# Substitutions in a minibinder against Universal stress protein A

The starting design is a 63-residue minibinder that lays its first strand alongside a strand of Universal stress protein A, with a helix and a second strand resting on the surface to either side. Every structure and binding outcome here is a prediction drawn from computed models of the complex, and none is a measurement.

Target sequence: MEGYQHILLAADFQDDSACVGLRARDMAERYGARLSLLHVVENMPVEPGNELMIPPTANVEQELLANAERRLRELGEKLGVAEDDREVRVGQTKREIIEHAQECGADLIVVGSHSRHGLALLLGSTANALLHGAPCDVLAVRL

Starting binder: MTREELRRKAAERARRAIELARDVLEADPSIEFVALRLPVEDEDGESVRFRNFFPSPDRRRRR

Modelled complex:
Amino acid sequence: MEGYQHILLAADFQDDSACVGLRARDMAERYGARLSLLHVVENMPVEPGNELMIPPTANVEQELLANAERRLRELGEKLGVAEDDREVRVGQTKREIIEHAQECGADLIVVGSHSRHGLALLLGSTANALLHGAPCDVLAVRL
Amino acid sequence: MTREELRRKAAERARRAIELARDVLEADPSIEFVALRLPVEDEDGESVRFRNFFPSPDRRRRR
């Protein structure tokens, strides 16, 4: 049976991100697969009536991206993933993950399934969305 | 692609995903469960199903 060739880790920088990342690396080593990292910086809402109706400025967006790139670099160095295999995107999390997986040719997406509300046996909203809409296999890991 | 080829491809993908889930759970007892997307053939061709995989009962009860 042919194994996975390209695993995409969608990192969210929660407390368990490094643990999920180490499992993704172990999987990539087992299959001889490429490992890539993606983090998505979510857009601020711009709809009328929202509390945060501050239009993004170039300085604010640049600072958010720089912080995300620094954190992804730190994770990538821990996992042994080269700079060319790491990317930060801005947008809606599930859309950007799906689009990036299609663009880079990933055949497995790995995400953490941590619930911020502590509910047992429930998947996080990103994991649920990917399980429904992804173009390839998805593994959601609950630690 | 023939109907037989589509069925074989879906079965191969499902087997691959199930084996991954079992390997991951066996390798790391700290994992409570994993959830997988499984291909399923339906009226319009291929669709997907979700399946949770848990460690053995004695491993699941350790904390």

Backbone hydrogen bonds join the binder's first strand to target V138, A140 and R142. On the binder's helix, R13 and R16 form salt bridges with target D137, while L20 sits in a hydrophobic patch of target Y4, M27, Y31, L108 and L139. On the second strand, F50 covers target L131 and H132, and F54 meets target L121.

Each candidate is built on and compared with the reference, the best design so far, beginning with this one. Substitutions are always in the binder.

## L20→P/F50→N/F54→Y

Q: Does L20→P/F50→N/F54→Y impair binding to the target?

A: No, predicted binding stays about the same, and the reference is unchanged.

The binder adopts a different pose. Proline, which tends to disrupt helices, leaves the patch that L20 filled and touches target M1. N50 trades aromatic packing for a hydrogen bond to the backbone of target L131, and Y54 has no lasting contact. The contacts do not explain why these losses cost so little.

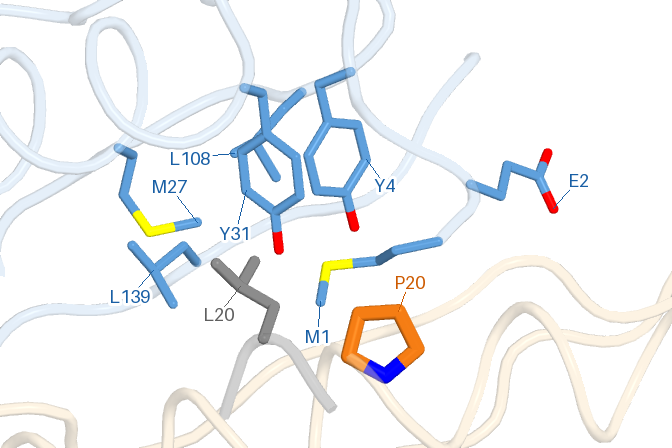
L20→P with target M1, Y4, M27 and Y31, showing the old side chain in gray, the new one in orange and target residues in blue. Throughout, dashed lines are the polar contacts of just the one model drawn; the description keeps to bonds found in a majority of the models.

## S30→E/F33→E/V34→N

Q: Suppose S30→E/F33→E/V34→N were present. Would the design become a poorer binder?

A: Yes, it is predicted to be a far poorer one, and it is dropped.

In the reference, loop residue S30 only grazes target L143. On the first strand, F33 lies against target L121, L123 and R142, and V34 against L139 and V141. The candidate cannot be placed reliably on the target. Putting charged and polar groups against this largely hydrophobic surface is a plausible cause.

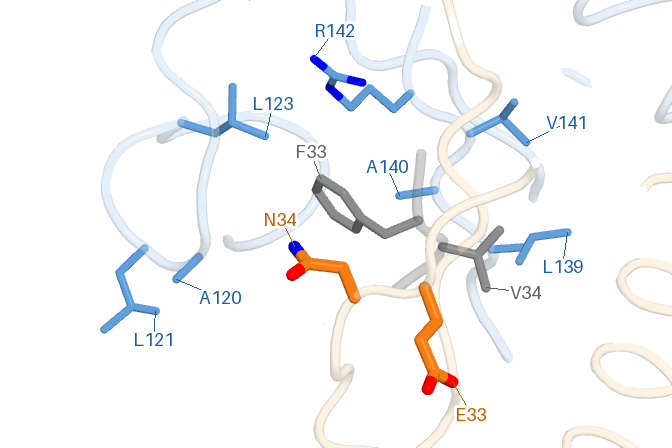
F33→E/V34→N with target L121, L123, L139, V141 and R142.

## V48→L/F50→T/F54→W

Q: Would V48→L/F50→T/F54→W strengthen the binder's grip?

A: No, modelled binding stays roughly where it was, so the reference stands.

These second-strand positions all lose contact. L48 and W54 find no stable partner, and T50 merely brushes target L131, which F50 covered. The original side chains may therefore contribute little.

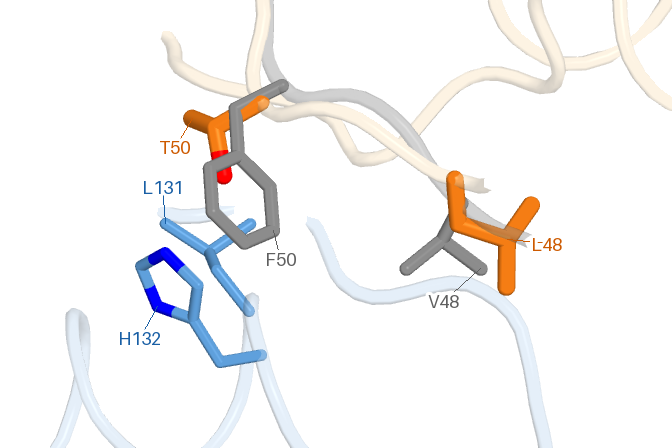
V48→L/F50→T with target L131 and H132.

## E32→W/L36→W

Q: Is binding diminished in the E32→W/L36→W candidate?

A: Yes, predicted binding is diminished, and neither substitution is kept.

Both positions belong to the first strand, where E32 shares a backbone hydrogen bond with target R142 and L36 rests against target L139. With the tryptophans, no trustworthy pose emerges. Their bulk may hinder strand pairing, though either could be responsible.

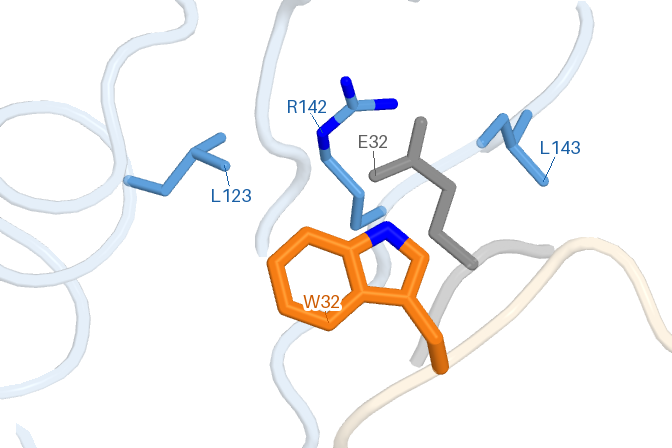
E32→W with target L123, R142 and L143.

## R37→A

Q: Does R37→A impair binding?

A: No, it improves predicted binding, and this candidate becomes the reference.

From the first strand, R37 touches target L131, A134 and V138 and hydrogen-bonds to the backbone of A134 and C136. Alanine retains just the L131 contact and the backbone pairing with V138. Nearby, binder L38, P39 and V48 now settle against target D137, C136 and L131 respectively, although some outlying contacts fade. A small side chain seems to let this end of the strand seat better.

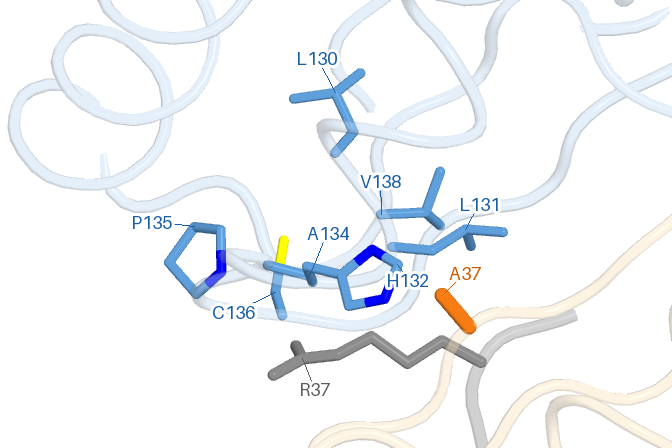
R37→A with target L131, A134, C136 and V138.

## E12→V/E32→R/N52→L

Q: Suppose the binder carried E12→V/E32→R/N52→L. Would it bind more poorly?

A: No, it is predicted to bind better, and all three substitutions are carried forward.

Helix position 12 skims target M1 before and after, and second-strand position 52 remains without a steady partner. R32 keeps the backbone bond to target R142 and adds contact with L143, but it replaces a salt bridge to R142 with a nearby like charge. That would ordinarily be unfavorable, so the contacts leave the gain largely unexplained.

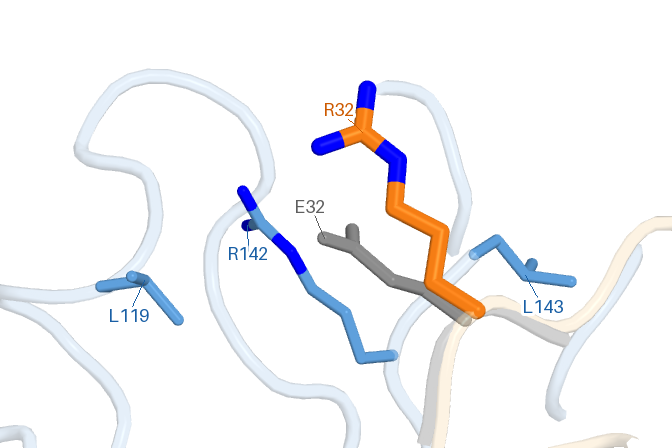
E32→R with target R142 and L143.

## D44→H/F50→L

Q: Would D44→H/F50→L tighten the hold on the target?

A: No, computed binding is about level, and the reference remains.

Loop position 44 has no lasting contact in either form. F50 now touches target L123 and L131, and leucine loses both. The pose shifts, bringing binder F33 onto target L123 and binder V24 and A27 onto target R23, which may offset the losses.

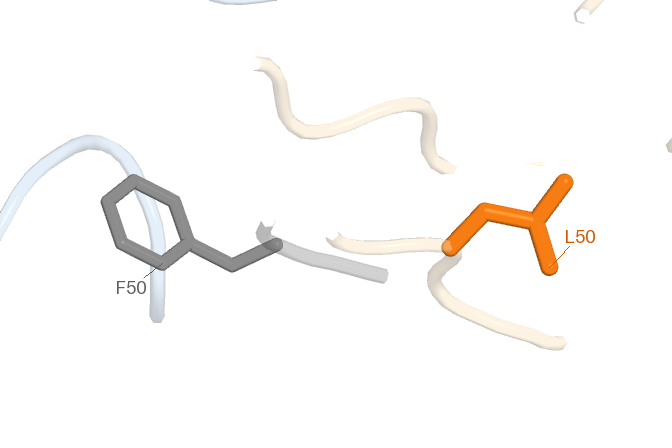
F50→L, with the old binder laid onto the new pose and no target residue near enough to draw.

## R16→F/F50→M

Q: Is binding diminished with R16→F/F50→M?

A: No, it is predicted to be much the same, and the pair is not adopted.

On the helix, F16 gives up arginine's salt bridge to target D137 and lies against the aromatic target residues Y4 and Y31. M50 loses the contacts of F50. As the pose shifts, binder L20 leaves those same tyrosines, so gains and losses may roughly cancel.

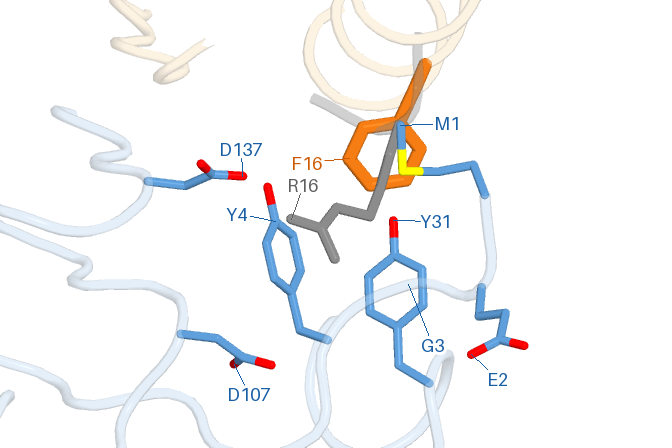
R16→F with target G3, Y4, Y31 and D137.

## L36→M/P39→W

Q: Does L36→M/P39→W impair binding to the target?

A: No, modelled binding improves, making this the new reference.

M36 keeps leucine's contact with target L139. Further along the first strand, where P39 touched target C136, W39 covers both P135 and C136 and makes a backbone hydrogen bond to D137. Tryptophan offers a broad surface and the backbone NH that proline lacks, which could explain the gain, though neither substitution is tested alone.

The pose also shifts. Binder L20 leaves target Y4 and Y31, while binder V24 and A27 meet target R23 and binder D28 reaches target C19.

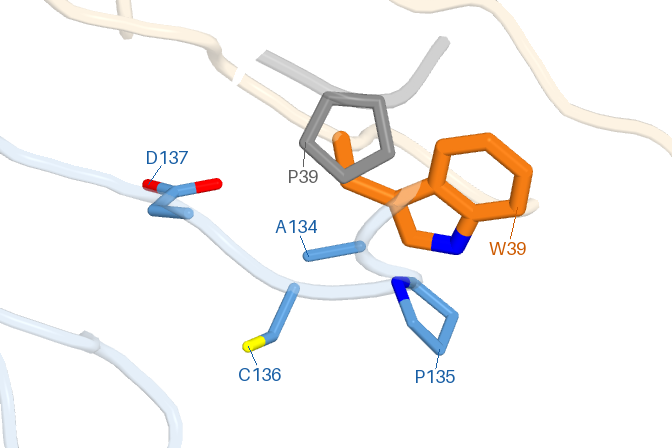
P39→W with target P135, C136 and D137.

## A37→H

Q: Suppose A37→H were introduced. Would this make a poorer binder?

A: Yes, a poorer one by prediction, so alanine stays.

Histidine preserves the strand pairing and adds hydrogen bonds to the backbone of target L131 and A134. However, binder R49 loses its packing against target H132 and G133 and its bond to A134. As with the original arginine, a larger residue here appears to make contacts at its neighbors' expense.

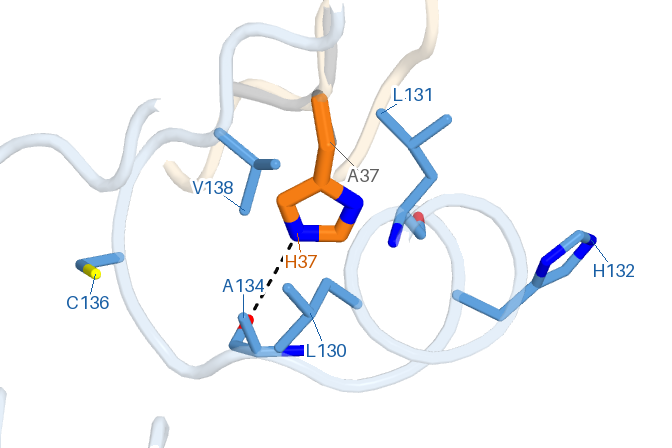
A37→H with target L131, H132, A134 and V138.

## F33→W/M36→E/A37→M

Q: Would F33→W/M36→E/A37→M strengthen the grip?

A: No, it greatly weakens the predicted grip and is discarded.

The first strand stays paired. W33 exchanges target L121 for S113, E36 puts a carboxylate against hydrophobic target L139, and M37 extends to target A134 and V138. Binder R51 loses target L131. A poorly placed charge and crowding at position 37 are both plausible, but their effects cannot be separated.

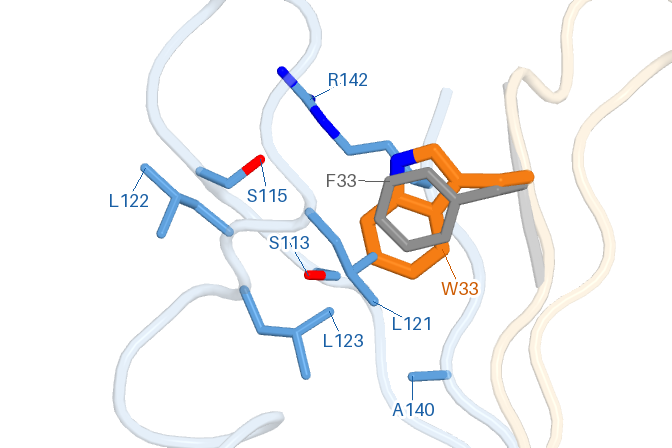
F33→W with target S113, L121, L123 and R142.

## R13→I/R16→N/V24→Q

Q: Is binding diminished in the R13→I/R16→N/V24→Q candidate?

A: Yes, predicted binding falls sharply, and the reference holds.

In the reference helix, R13 forms a salt bridge with target D137, R16 bonds to the backbone of target E2, and V24 leans on target R23. The candidate has no dependable pose to inspect. Isoleucine cannot make that salt bridge, which may be part of the cost.

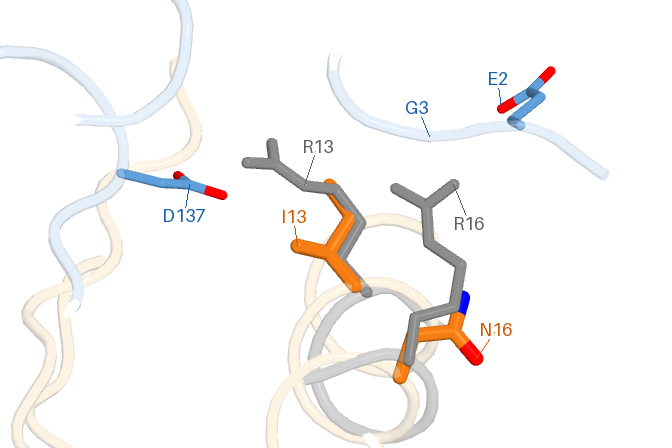
R13→I/R16→N with target E2, G3 and D137, the candidate laid onto the earlier design's pose.

## V12→R

Q: Does V12→R impair binding?

A: No, predicted binding is left about as it was, and the reference keeps valine.

Neither side chain at this helix position engages the target consistently, which probably explains why a large change in size and charge is tolerated.

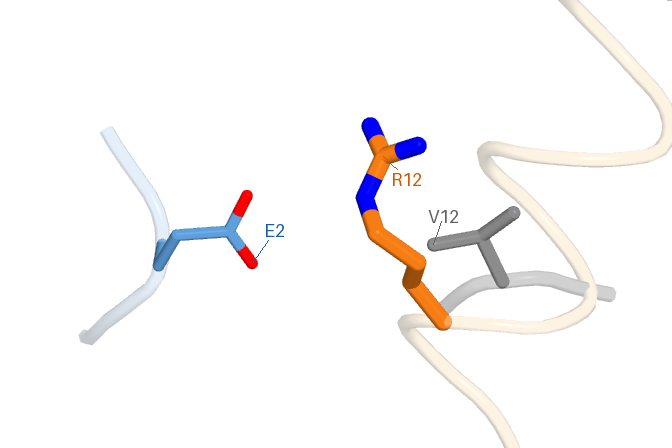
V12→R with target E2.

## A37→L/R49→G

Q: Suppose A37→L/R49→G were present. Would binding be poorer?

A: Yes, it is expected to be far poorer, and both substitutions are dropped.

L37 adds contact with target L122 and V138. On the second strand, glycine loses all of R49's interactions with the target's H132 to A134 stretch. The pose shifts, returning binder L20 to target Y4 and Y31 and breaking contacts with target R23 and C19. Bulk at position 37 and the missing arginine could each contribute.

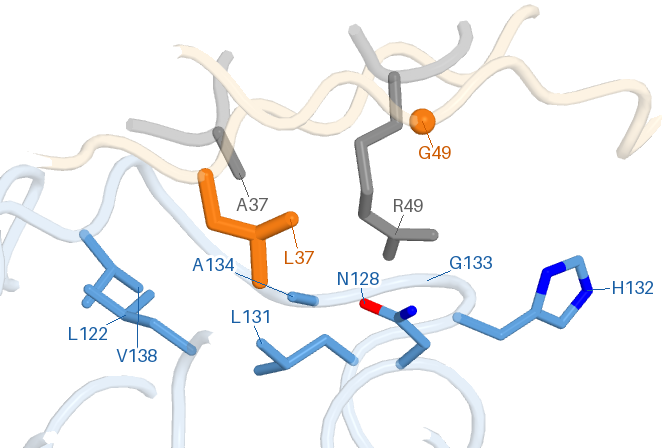
A37→L/R49→G with target L122, L131, H132, A134 and V138.

## S30→M/F33→Y/A37→V

Q: Would S30→M/F33→Y/A37→V give a firmer grip?

A: No, the modelled grip is much weaker, so the reference is retained.

M30 makes only glancing contact from the binder's loop. Y33 hydrogen-bonds to the backbone of target L122 but loses L121. V37 has the same partners as alanine, yet binder A35 and R51 lose target L131, and binder R49 no longer rests against target H132. This fits crowding at position 37, without isolating it as the cause.

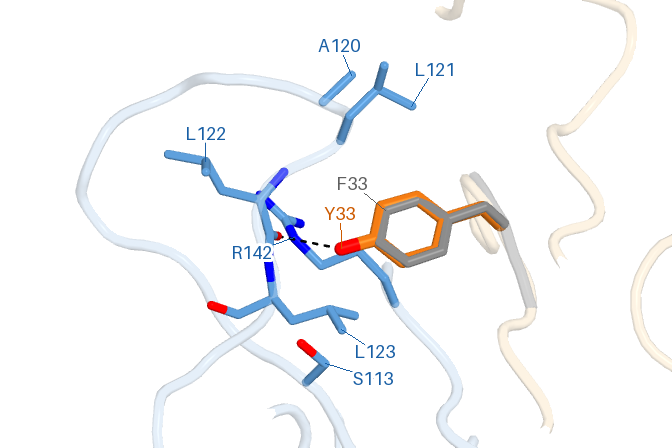
F33→Y with target L121, L122, L123 and R142.

## R16→F/S30→R/S47→R

Q: Is binding diminished with R16→F/S30→R/S47→R?

A: No, predicted binding is enhanced, and the candidate becomes the reference.

F16 trades a hydrogen bond to the backbone of target E2 for packing across target E2, G3, Y4 and Y31. Binder R30 lies against target L143, which serine only grazed. On the second strand, R47 reaches the backbone of target P135, where S47 had no steady contact. Binder W39 also gains bonds to the backbone of target A134 and C136.

The credit cannot be divided. R16→F brought no net gain earlier, when it came with F50→M on a different reference.

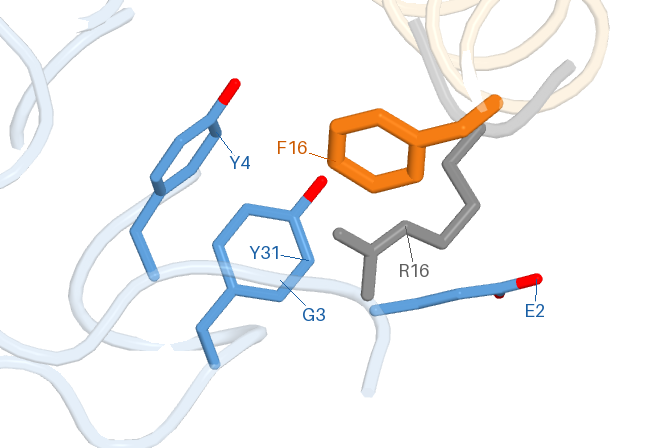
R16→F with target E2, G3, Y4 and Y31.

## The resulting design

The best design overall carries E12→V/R16→F/S30→R/E32→R/L36→M/R37→A/P39→W/S47→R/N52→L and is predicted to bind far better than the start, with a confidently modelled interface.

Final binder: MTREELRRKAAVRARFAIELARDVLEADPRIRFVAMALWVEDEDGERVRFRLFFPSPDRRRRR

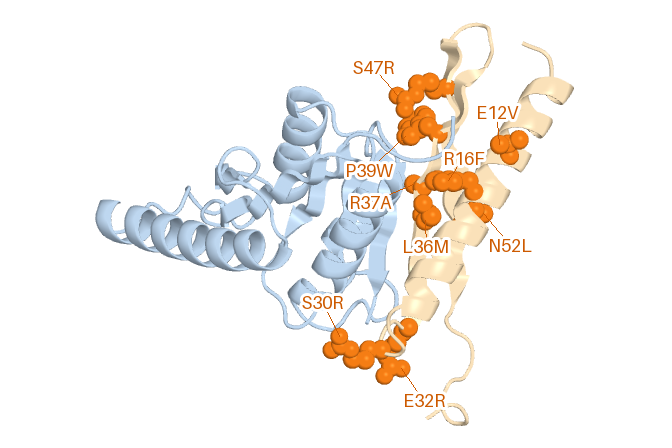
The whole final complex, with the target in pale blue, the binder in pale orange and side chains that differ from the start as orange spheres.

## What this target wants

The predictions favor a binder strand, spanning positions 32 to 39, whose backbone pairs with target V138, A140 and R142. The better designs keep hydrophobic side chains along it, with F33 against target L123 and V34 and M36 against target L139. The clearest preference is for a small residue at binder position 37, where alanine beats arginine and histidine in single substitutions. Position 39 has room for tryptophan over target P135 and C136.

Support for the flanking positions comes from combined substitutions and is less certain. On the helix, the favored design has positively charged R13 beside target D137, aromatic F16 against target Y4 and Y31, and hydrophobic L20 and V24 against target M27 and R23 respectively. On the second strand, the long side chains of R47 and R49 reach the target backbone at P135 and H132. Binder positions 12, 50 and 54 appear tolerant.

The predictions argue against bulk at binder position 37, even when it adds hydrogen bonds. They also disfavor candidates that put charged or polar residues at 33, 34 or 36, place tryptophans at both 32 and 36, or remove R13 or R49, though those changes were only tried in combination.